The target is a bacterial endonuclease.

Target sequence: MNKKFIQLAKDRNLLYRGGFLPYNPTLLEHARNLRKHATPEERKLWKFLKSLPIRVLRQRPIDHYIVDFYIPAQNTVIEIDGGQHFSEVGKQMDSTRTKTLELYDLKVLRYTNLEIISEFDAVCKLLYSEFALDR

Starting binder sequence: QNYVSLEGYSEEQLKKIKEANVKTVVDEAADEFEQKKALFISPKEAYEIIVKKFREEPILDEKFIEENAKEAAKMFQKALAEKRAQ

Predicted complex (target, then binder):
């Protein structure tokens, strides 16, 4: 088990047992609701991601956050931003969230709803390259 | 297995967390098996997958797994069948 993650779990009141990153278990019910009521953009991206030969988890609790997509083998999180990234408060919350996730050695990829709707082929090509799947 | 204590949760809160965790495991098992593009799963294979996934969860101990894995495996088979019917 990772000593840094044990200390983060203790300091931040999270469950950690190895195999999974530390998380707040009270988020499990909300995460399930988010999975059940996925947005059209989340469903579109999920359809693509589930076709890939990689394990992808949807609406995964990590720390005190629920991430849209988590790829364990790539140490990667993908987030679809719902349009609040333009406010100063939203930018600072996004930065804090990203810095917190990076404590767990995670890379955070962010795409807007507009990119999923209007530039989806480009998003897919970027993800293929990111996961070293382009041939 | 060193992990942070469950202090501060009532028995009723822990029961709800564990119930949500079972449903999460079932959802994730169905998603992952769907990626394999297999058409059907045997009861034995479903049980083995569920037990393995339960053992990965920090909050689910062996007694809980013994008592709940068979029903969760049935939920998994049902969830997978529903996905294929769509």
């Amino acid at each position: 088990m990772n000593k840094k993650f044990i200390q983060l779990a203790k300091d931040r009141n999270l469950l950690y047992r190895g195999g999974f990153l530390p998380y707040n278990p009270t988020l499990l019910e909300h995460a399930r609701n988010l999975r059940k009521h996925a947005t059209p953009e989340e469903r579109k991206l999920w359809k693509f991601l589930k076709s890939l030969p990689i394990r992808v988890l949807r609406q995964r609790p990590i720390d005190h956050y629920i991430v849209d997509f988590y790829i364990p083998a790539q140490n990667t999180v993908i987030e679809i931003d719902g349009g609040q990234h333009f406010s100063e408060v939203g930018k600072q919350m996004d930065s804090t969230r990203t810095k917190t996730l990076e404590l767990y050695d995670l890379k955070v990829l962010r795409y807007t709803n507009l990119e999923i709707i209007s530039e989806f082929d480009a998003v897919c090509k970027l993800l293929y390259s990111e996961f070293a799947l382009d041939r | 297995q060193n992990y942070v204590s469950l202090e501060g949760y009532s028995e009723e809160q822990l029961k709800k967390i564990k119930e949500a965790n079972v449903k999460t495991v079932v959802d994730e098992a169905a998603d992952e098996f769907e990626q394999k593009k297999a058409l059907f799963i045997s009861p034995k294979e479903a049980y083995e997958i569920i037990v393995k996934k339960f053992r990965e969860e920090p909050i689910l101990d062996e007694k809980f797994i013994e008592e709940n894995a068979k029903e969760a495996a049935k939920m998994f088979q049902k969830a997978l069948a529903e996905k294929r019917a769509q």

Every structure and effect on binding described here was computed, and is best read as a plausible estimate rather than a measurement.

The first variant combined Y9L and E57G, and ranked far worse than the starting design. In the binder's loops, Tyr9 had rested on target Pro25 and Thr26, while Glu57 had lain against target Phe20 and hydrogen-bonded to Tyr23 and, through its backbone, Arg17. The variant could not be placed reliably on the target, and the blame could not be divided between the swaps.

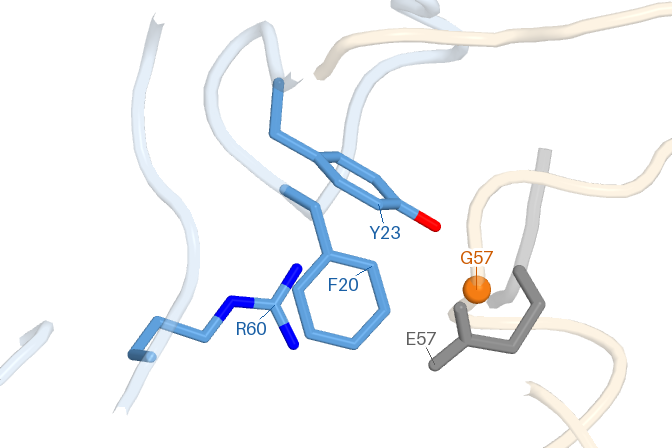
E57G near target Phe20, Tyr23 and Arg60, with the old side chain in gray, the new in orange and target residues in blue. Dashes in these pictures mark polar contacts in a single prediction; only those that persist from model to model count as bonds in the text.

E56D was predicted to destabilize the complex severely. Glu56, in the binder's second helix, had touched target Phe20 and formed a salt bridge with target Arg55. The shorter aspartate kept the bridge but left Phe20 for target Leu57 and Arg60. The whole binder shifted, and its first helix lost contact with target Leu28 and Glu29. Preserving the charge was apparently not enough to preserve the fit.

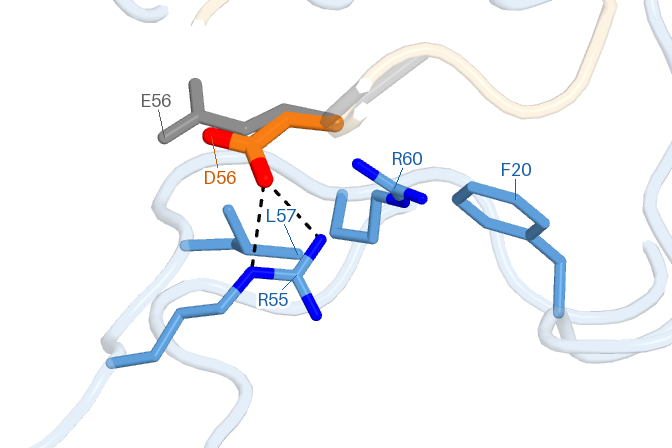
E56D with target Phe20, Arg55, Leu57 and Arg60.

With Y9K, the design ranked worse. Lysine only grazed target Thr26, where tyrosine had covered both it and Pro25, and binder Ile59 lost target Leu15. A flexible, charged chain was probably a poor substitute for an aromatic face laid against a proline ring.

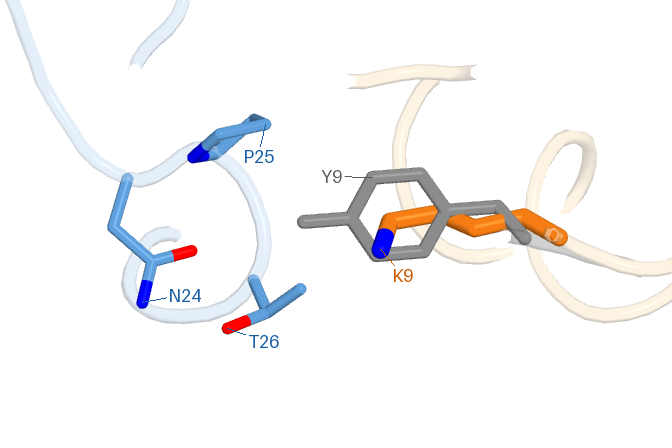
Y9K beside target Asn24, Pro25 and Thr26.

R55V, in the binder's second helix, ranked far below the working design. The binder's arginine had only brushed target Arg17, yet with valine no dependable binding arrangement emerged. That faint contact did not explain the loss, though β-branched valine may have suited the helix poorly.

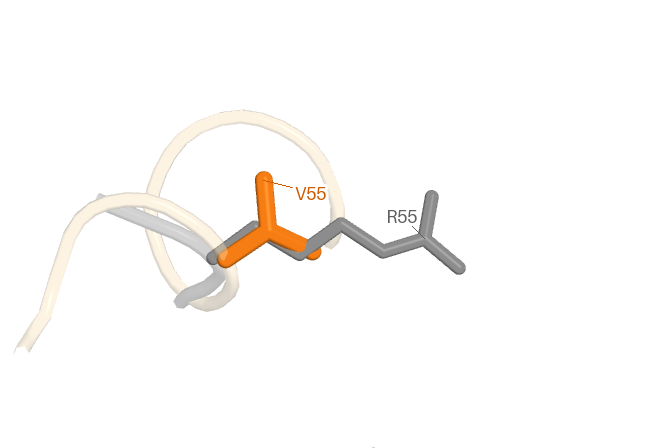
R55V, with no target residue near enough to be drawn.

The loop swap P58G was predicted to weaken the complex greatly. Binder Pro58 had nestled among target Leu15, Arg17 and Tyr23, whereas glycine scarcely reached Arg17. The neighbors suffered too, with binder Glu57 losing its backbone hydrogen bond to Arg17 and Ile59 its contact with Leu15. Proline likely supplied both a nonpolar surface and a constraint on the loop's shape.

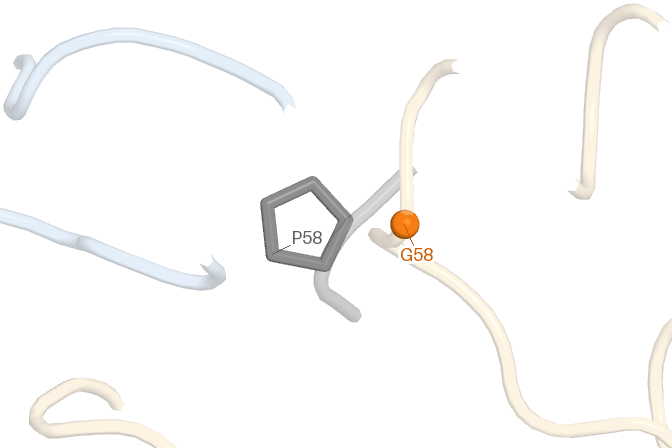
P58G, with no target residue within drawing range.

Pairing P58R with L60M also ranked far worse. Binder Leu60 had made only glancing contact with target Arg17, while the other swap put a long, positive side chain where proline had met that same arginine. Crowding or repulsion was plausible, but the variant's placement was uncertain and neither swap was isolated.

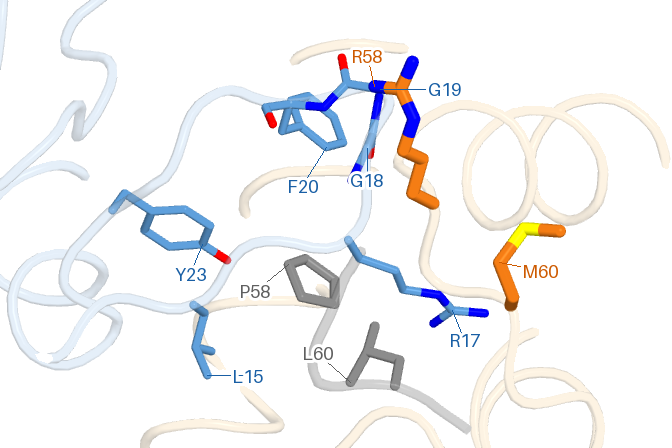
P58R and L60M near target Leu15, Arg17, Gly18, Gly19, Phe20 and Tyr23.

E57G on its own brought a large predicted destabilization, again with no trustworthy position on the target. This swap was therefore sufficient for a loss like that of the first variant, leaving the effect of Y9L unknown. Glycine removed the side chain that had met target Phe20 and Tyr23, and may also have loosened the loop.

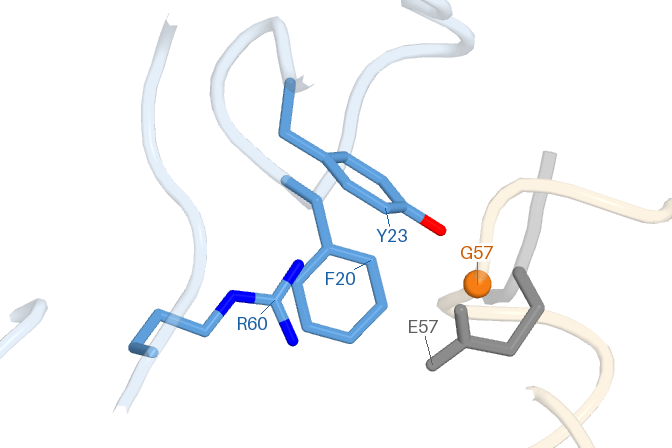
E57G alongside target Phe20, Tyr23 and Arg60.

A variant carrying N2M and P58W fell far down the ranking. Binder Asn2 had been at the fringe of the interface, just reaching target Met1 and Tyr16, and no clear docking was found after the swaps. Tryptophan may have been too bulky for proline's niche, although a contribution from N2M could not be excluded.

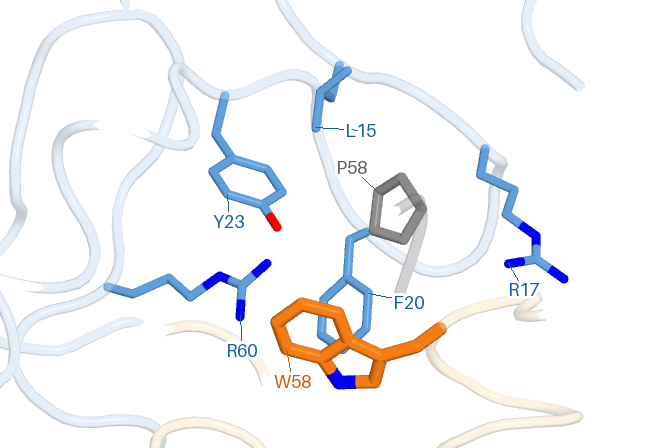
P58W among target Leu15, Arg17, Phe20, Tyr23 and Arg60.

P58V was predicted to destabilize the complex sharply. Valine is nonpolar and close to proline in size, yet the binder no longer settled convincingly against target Leu15, Arg17 and Tyr23. Taken with the other swaps here, this suggested that proline's ring and restricted backbone mattered beyond simple hydrophobicity.

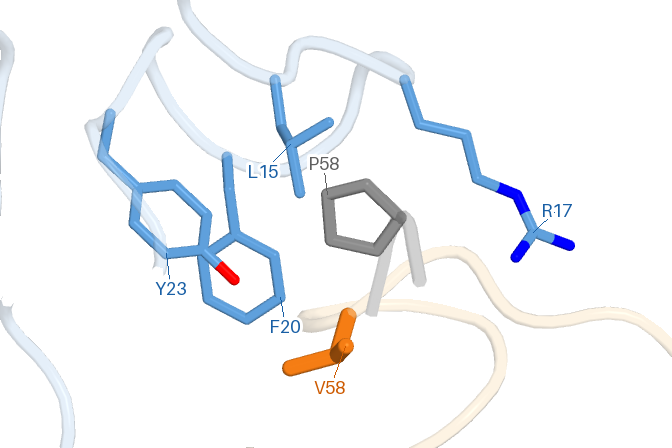
P58V with target Leu15, Arg17, Phe20 and Tyr23.

D31E and E56R together ranked worse than the working design. In the binder's first helix, Glu31 kept the aspartate's contact with target Trp46 and its salt bridge to Arg58. Binder Arg56 still touched target Phe20 but could not pair with target Arg55. A new bridge from binder Glu28 to target Arg35 evidently did not compensate for the combined change.

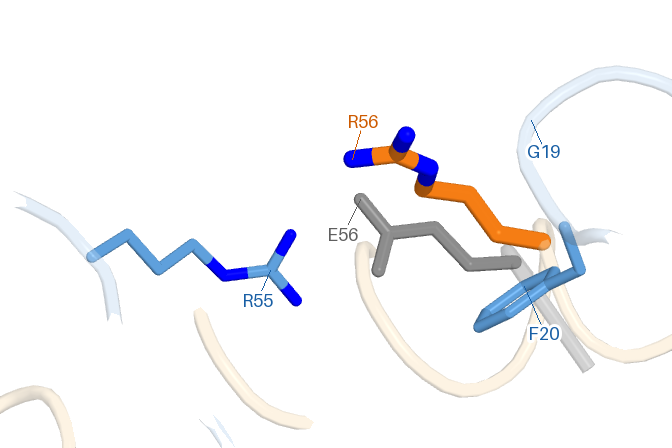
E56R near target Gly19, Phe20 and Arg55.

D31E alone was also predicted to destabilize the complex. The longer acid retained its bridge to target Arg58 but this time left Trp46. Along the same helix, binder Asp27 and Glu34 lost their bridges to target Arg35 and Lys50, and binder Glu28 came away from target Leu57. Aspartate's shorter reach seemed to seat this helix better, and E56R was not needed to account for the preceding decline.

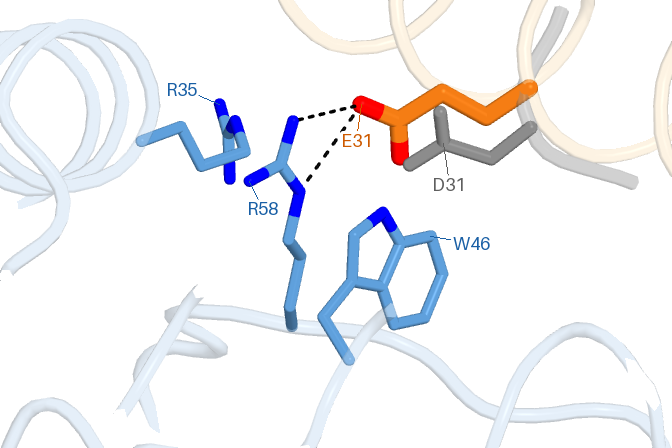
D31E with target Arg35, Trp46 and Arg58.

K23L, in the first helix, was predicted to stabilize the complex. Binder Lys23 had lain against target Arg32, bringing like charges together. Leucine kept the contact without the charge, so the gain probably came from relieving repulsion while still covering the arginine's hydrocarbon stem. Elsewhere, binder Val4 gained a backbone hydrogen bond with target Tyr16, and Ile59 lost target Leu15. This variant became the working design.

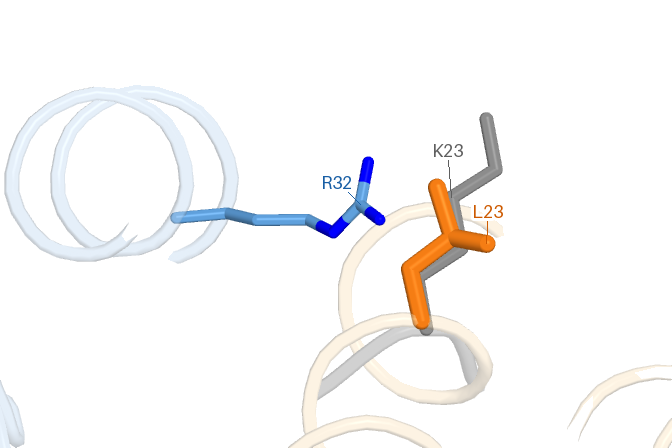
K23L beside target Arg32.

Adding I17W to that design made it rank worse. The tryptophan, in the binder's first helix, touched target Pro25 and Thr26 just as isoleucine had, and binder Asp27 and Ile59 gained contacts with target Arg32 and Leu15. The contacts offered no explanation for the decline, and the swap was not kept.

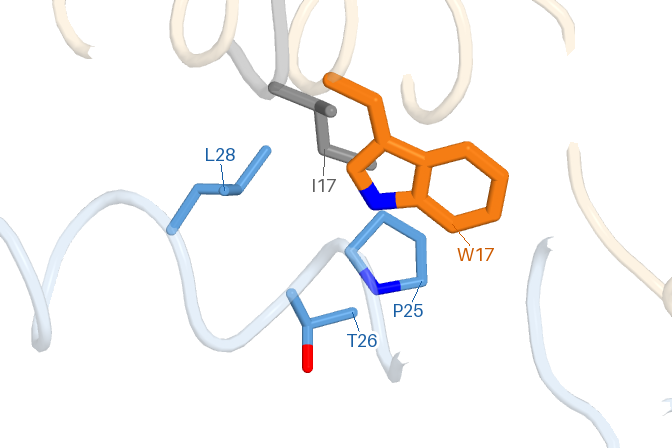
I17W near target Pro25, Thr26 and Leu28.

A20M with E57D left the ranking essentially unchanged. Binder Met20 met target Leu28 and Glu29, as alanine had. In the working design, binder Glu57 had touched target Phe20 and formed a salt bridge with Arg60; aspartate did both, and traded the backbone hydrogen bond to Arg17 for a bond to Tyr23. The swaps were either each tolerated or offset one another, and neither was carried forward.

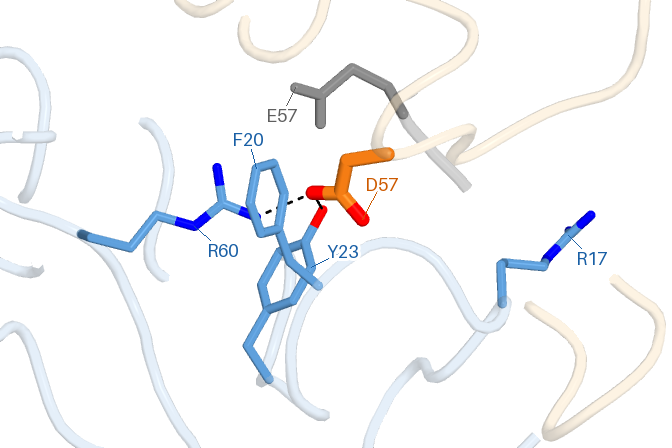
E57D with target Arg17, Phe20, Tyr23 and Arg60.

E57L likewise ranked about level with the working design, which was retained. Leucine gave up the salt bridge, the Phe20 contact and the bond to Arg17, and instead lay against target Tyr23, Leu28 and Arg60. Nonpolar contact could apparently stand in for polar interactions here. Set beside the glycine variants, this implied that having a side chain mattered more than its charge.

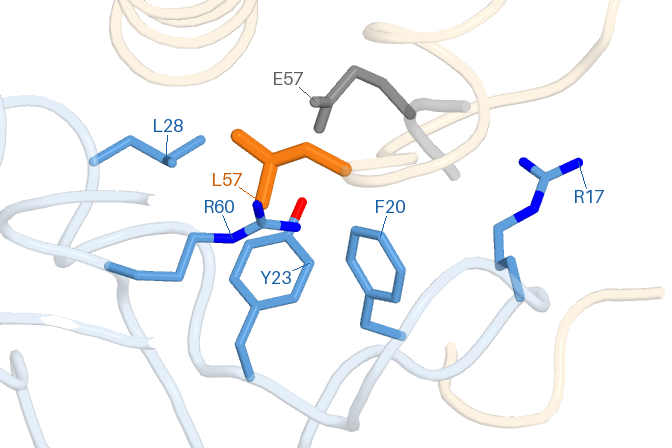
E57L among target Arg17, Phe20, Tyr23, Leu28 and Arg60.

Combining N2D and E56A was predicted to stabilize the complex. Binder Asn2 had touched target Ile6 in the working design, whereas Asp2 lay along target Arg17 and formed a salt bridge with it. Binder Ala56 stayed against target Phe20, although both position 56 and binder Glu32 lost their bridges to target Arg55. Binder Tyr3 gained contact with target Ala9, and binder Gln35 reached Trp46 and exchanged a hydrogen bond to the backbone of target Lys50 for one to Val56. The new charge pair and alanine's preference for helices were both plausible benefits, but their shares could not be separated. Both swaps were kept.

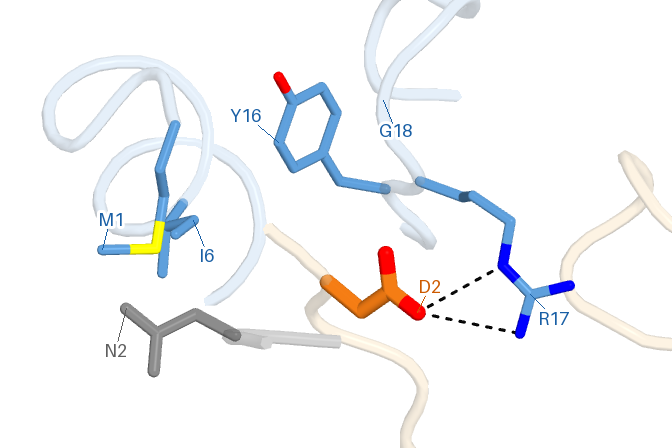
N2D near target Met1, Ile6, Tyr16, Arg17 and Gly18.

The best design overall thus carried N2D, K23L and E56A. It ranked far better than the start, and its interface was predicted with confidence.

Final binder sequence: QDYVSLEGYSEEQLKKIKEANVLTVVDEAADEFEQKKALFISPKEAYEIIVKKFRAEPILDEKFIEENAKEAAKMFQKALAEKRAQ

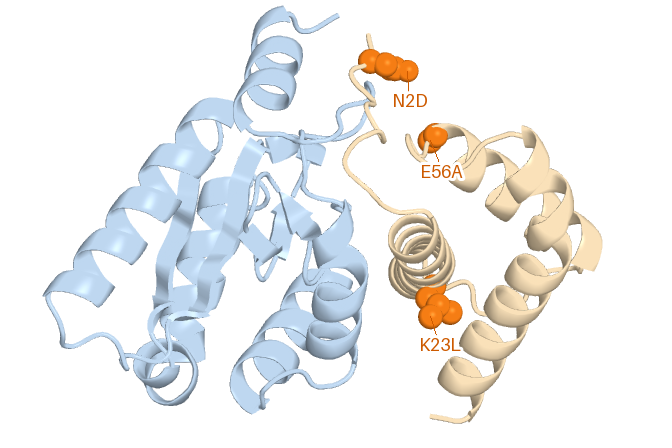
The final complex, with the target in pale blue, the binder in pale orange and the side chains that differ from the start as orange spheres.

For this target, the predictions favored a well-shaped loop against the patch formed by Leu15, Arg17, Phe20 and Tyr23. Binder position 58 was best left as proline, and position 57 needed a side chain, either acidic or leucine, rather than glycine. Alanine served at 56 in combination with Asp2, which paired with target Arg17, so the bridge to target Arg55 appeared dispensable. Around target Pro25 and Thr26, the binder's Tyr9 and Ile17 were preferred to lysine and tryptophan, respectively.

Along the first helix, the modelled interface matched acids to the target's basic residues: binder Asp27 to Arg32 and Arg35, Glu28 to Arg60, Asp31 to Arg58, and Glu34 to Lys50. Of these, only position 31 was varied, and it favored the shorter acid. Facing target Arg32, position 23 did better with a nonpolar side chain than a positive one. The predictions argued against replacing Pro58, putting valine at binder position 55, or assuming that aspartate and glutamate were interchangeable, since both D31E and E56D kept their salt bridges and still ranked worse.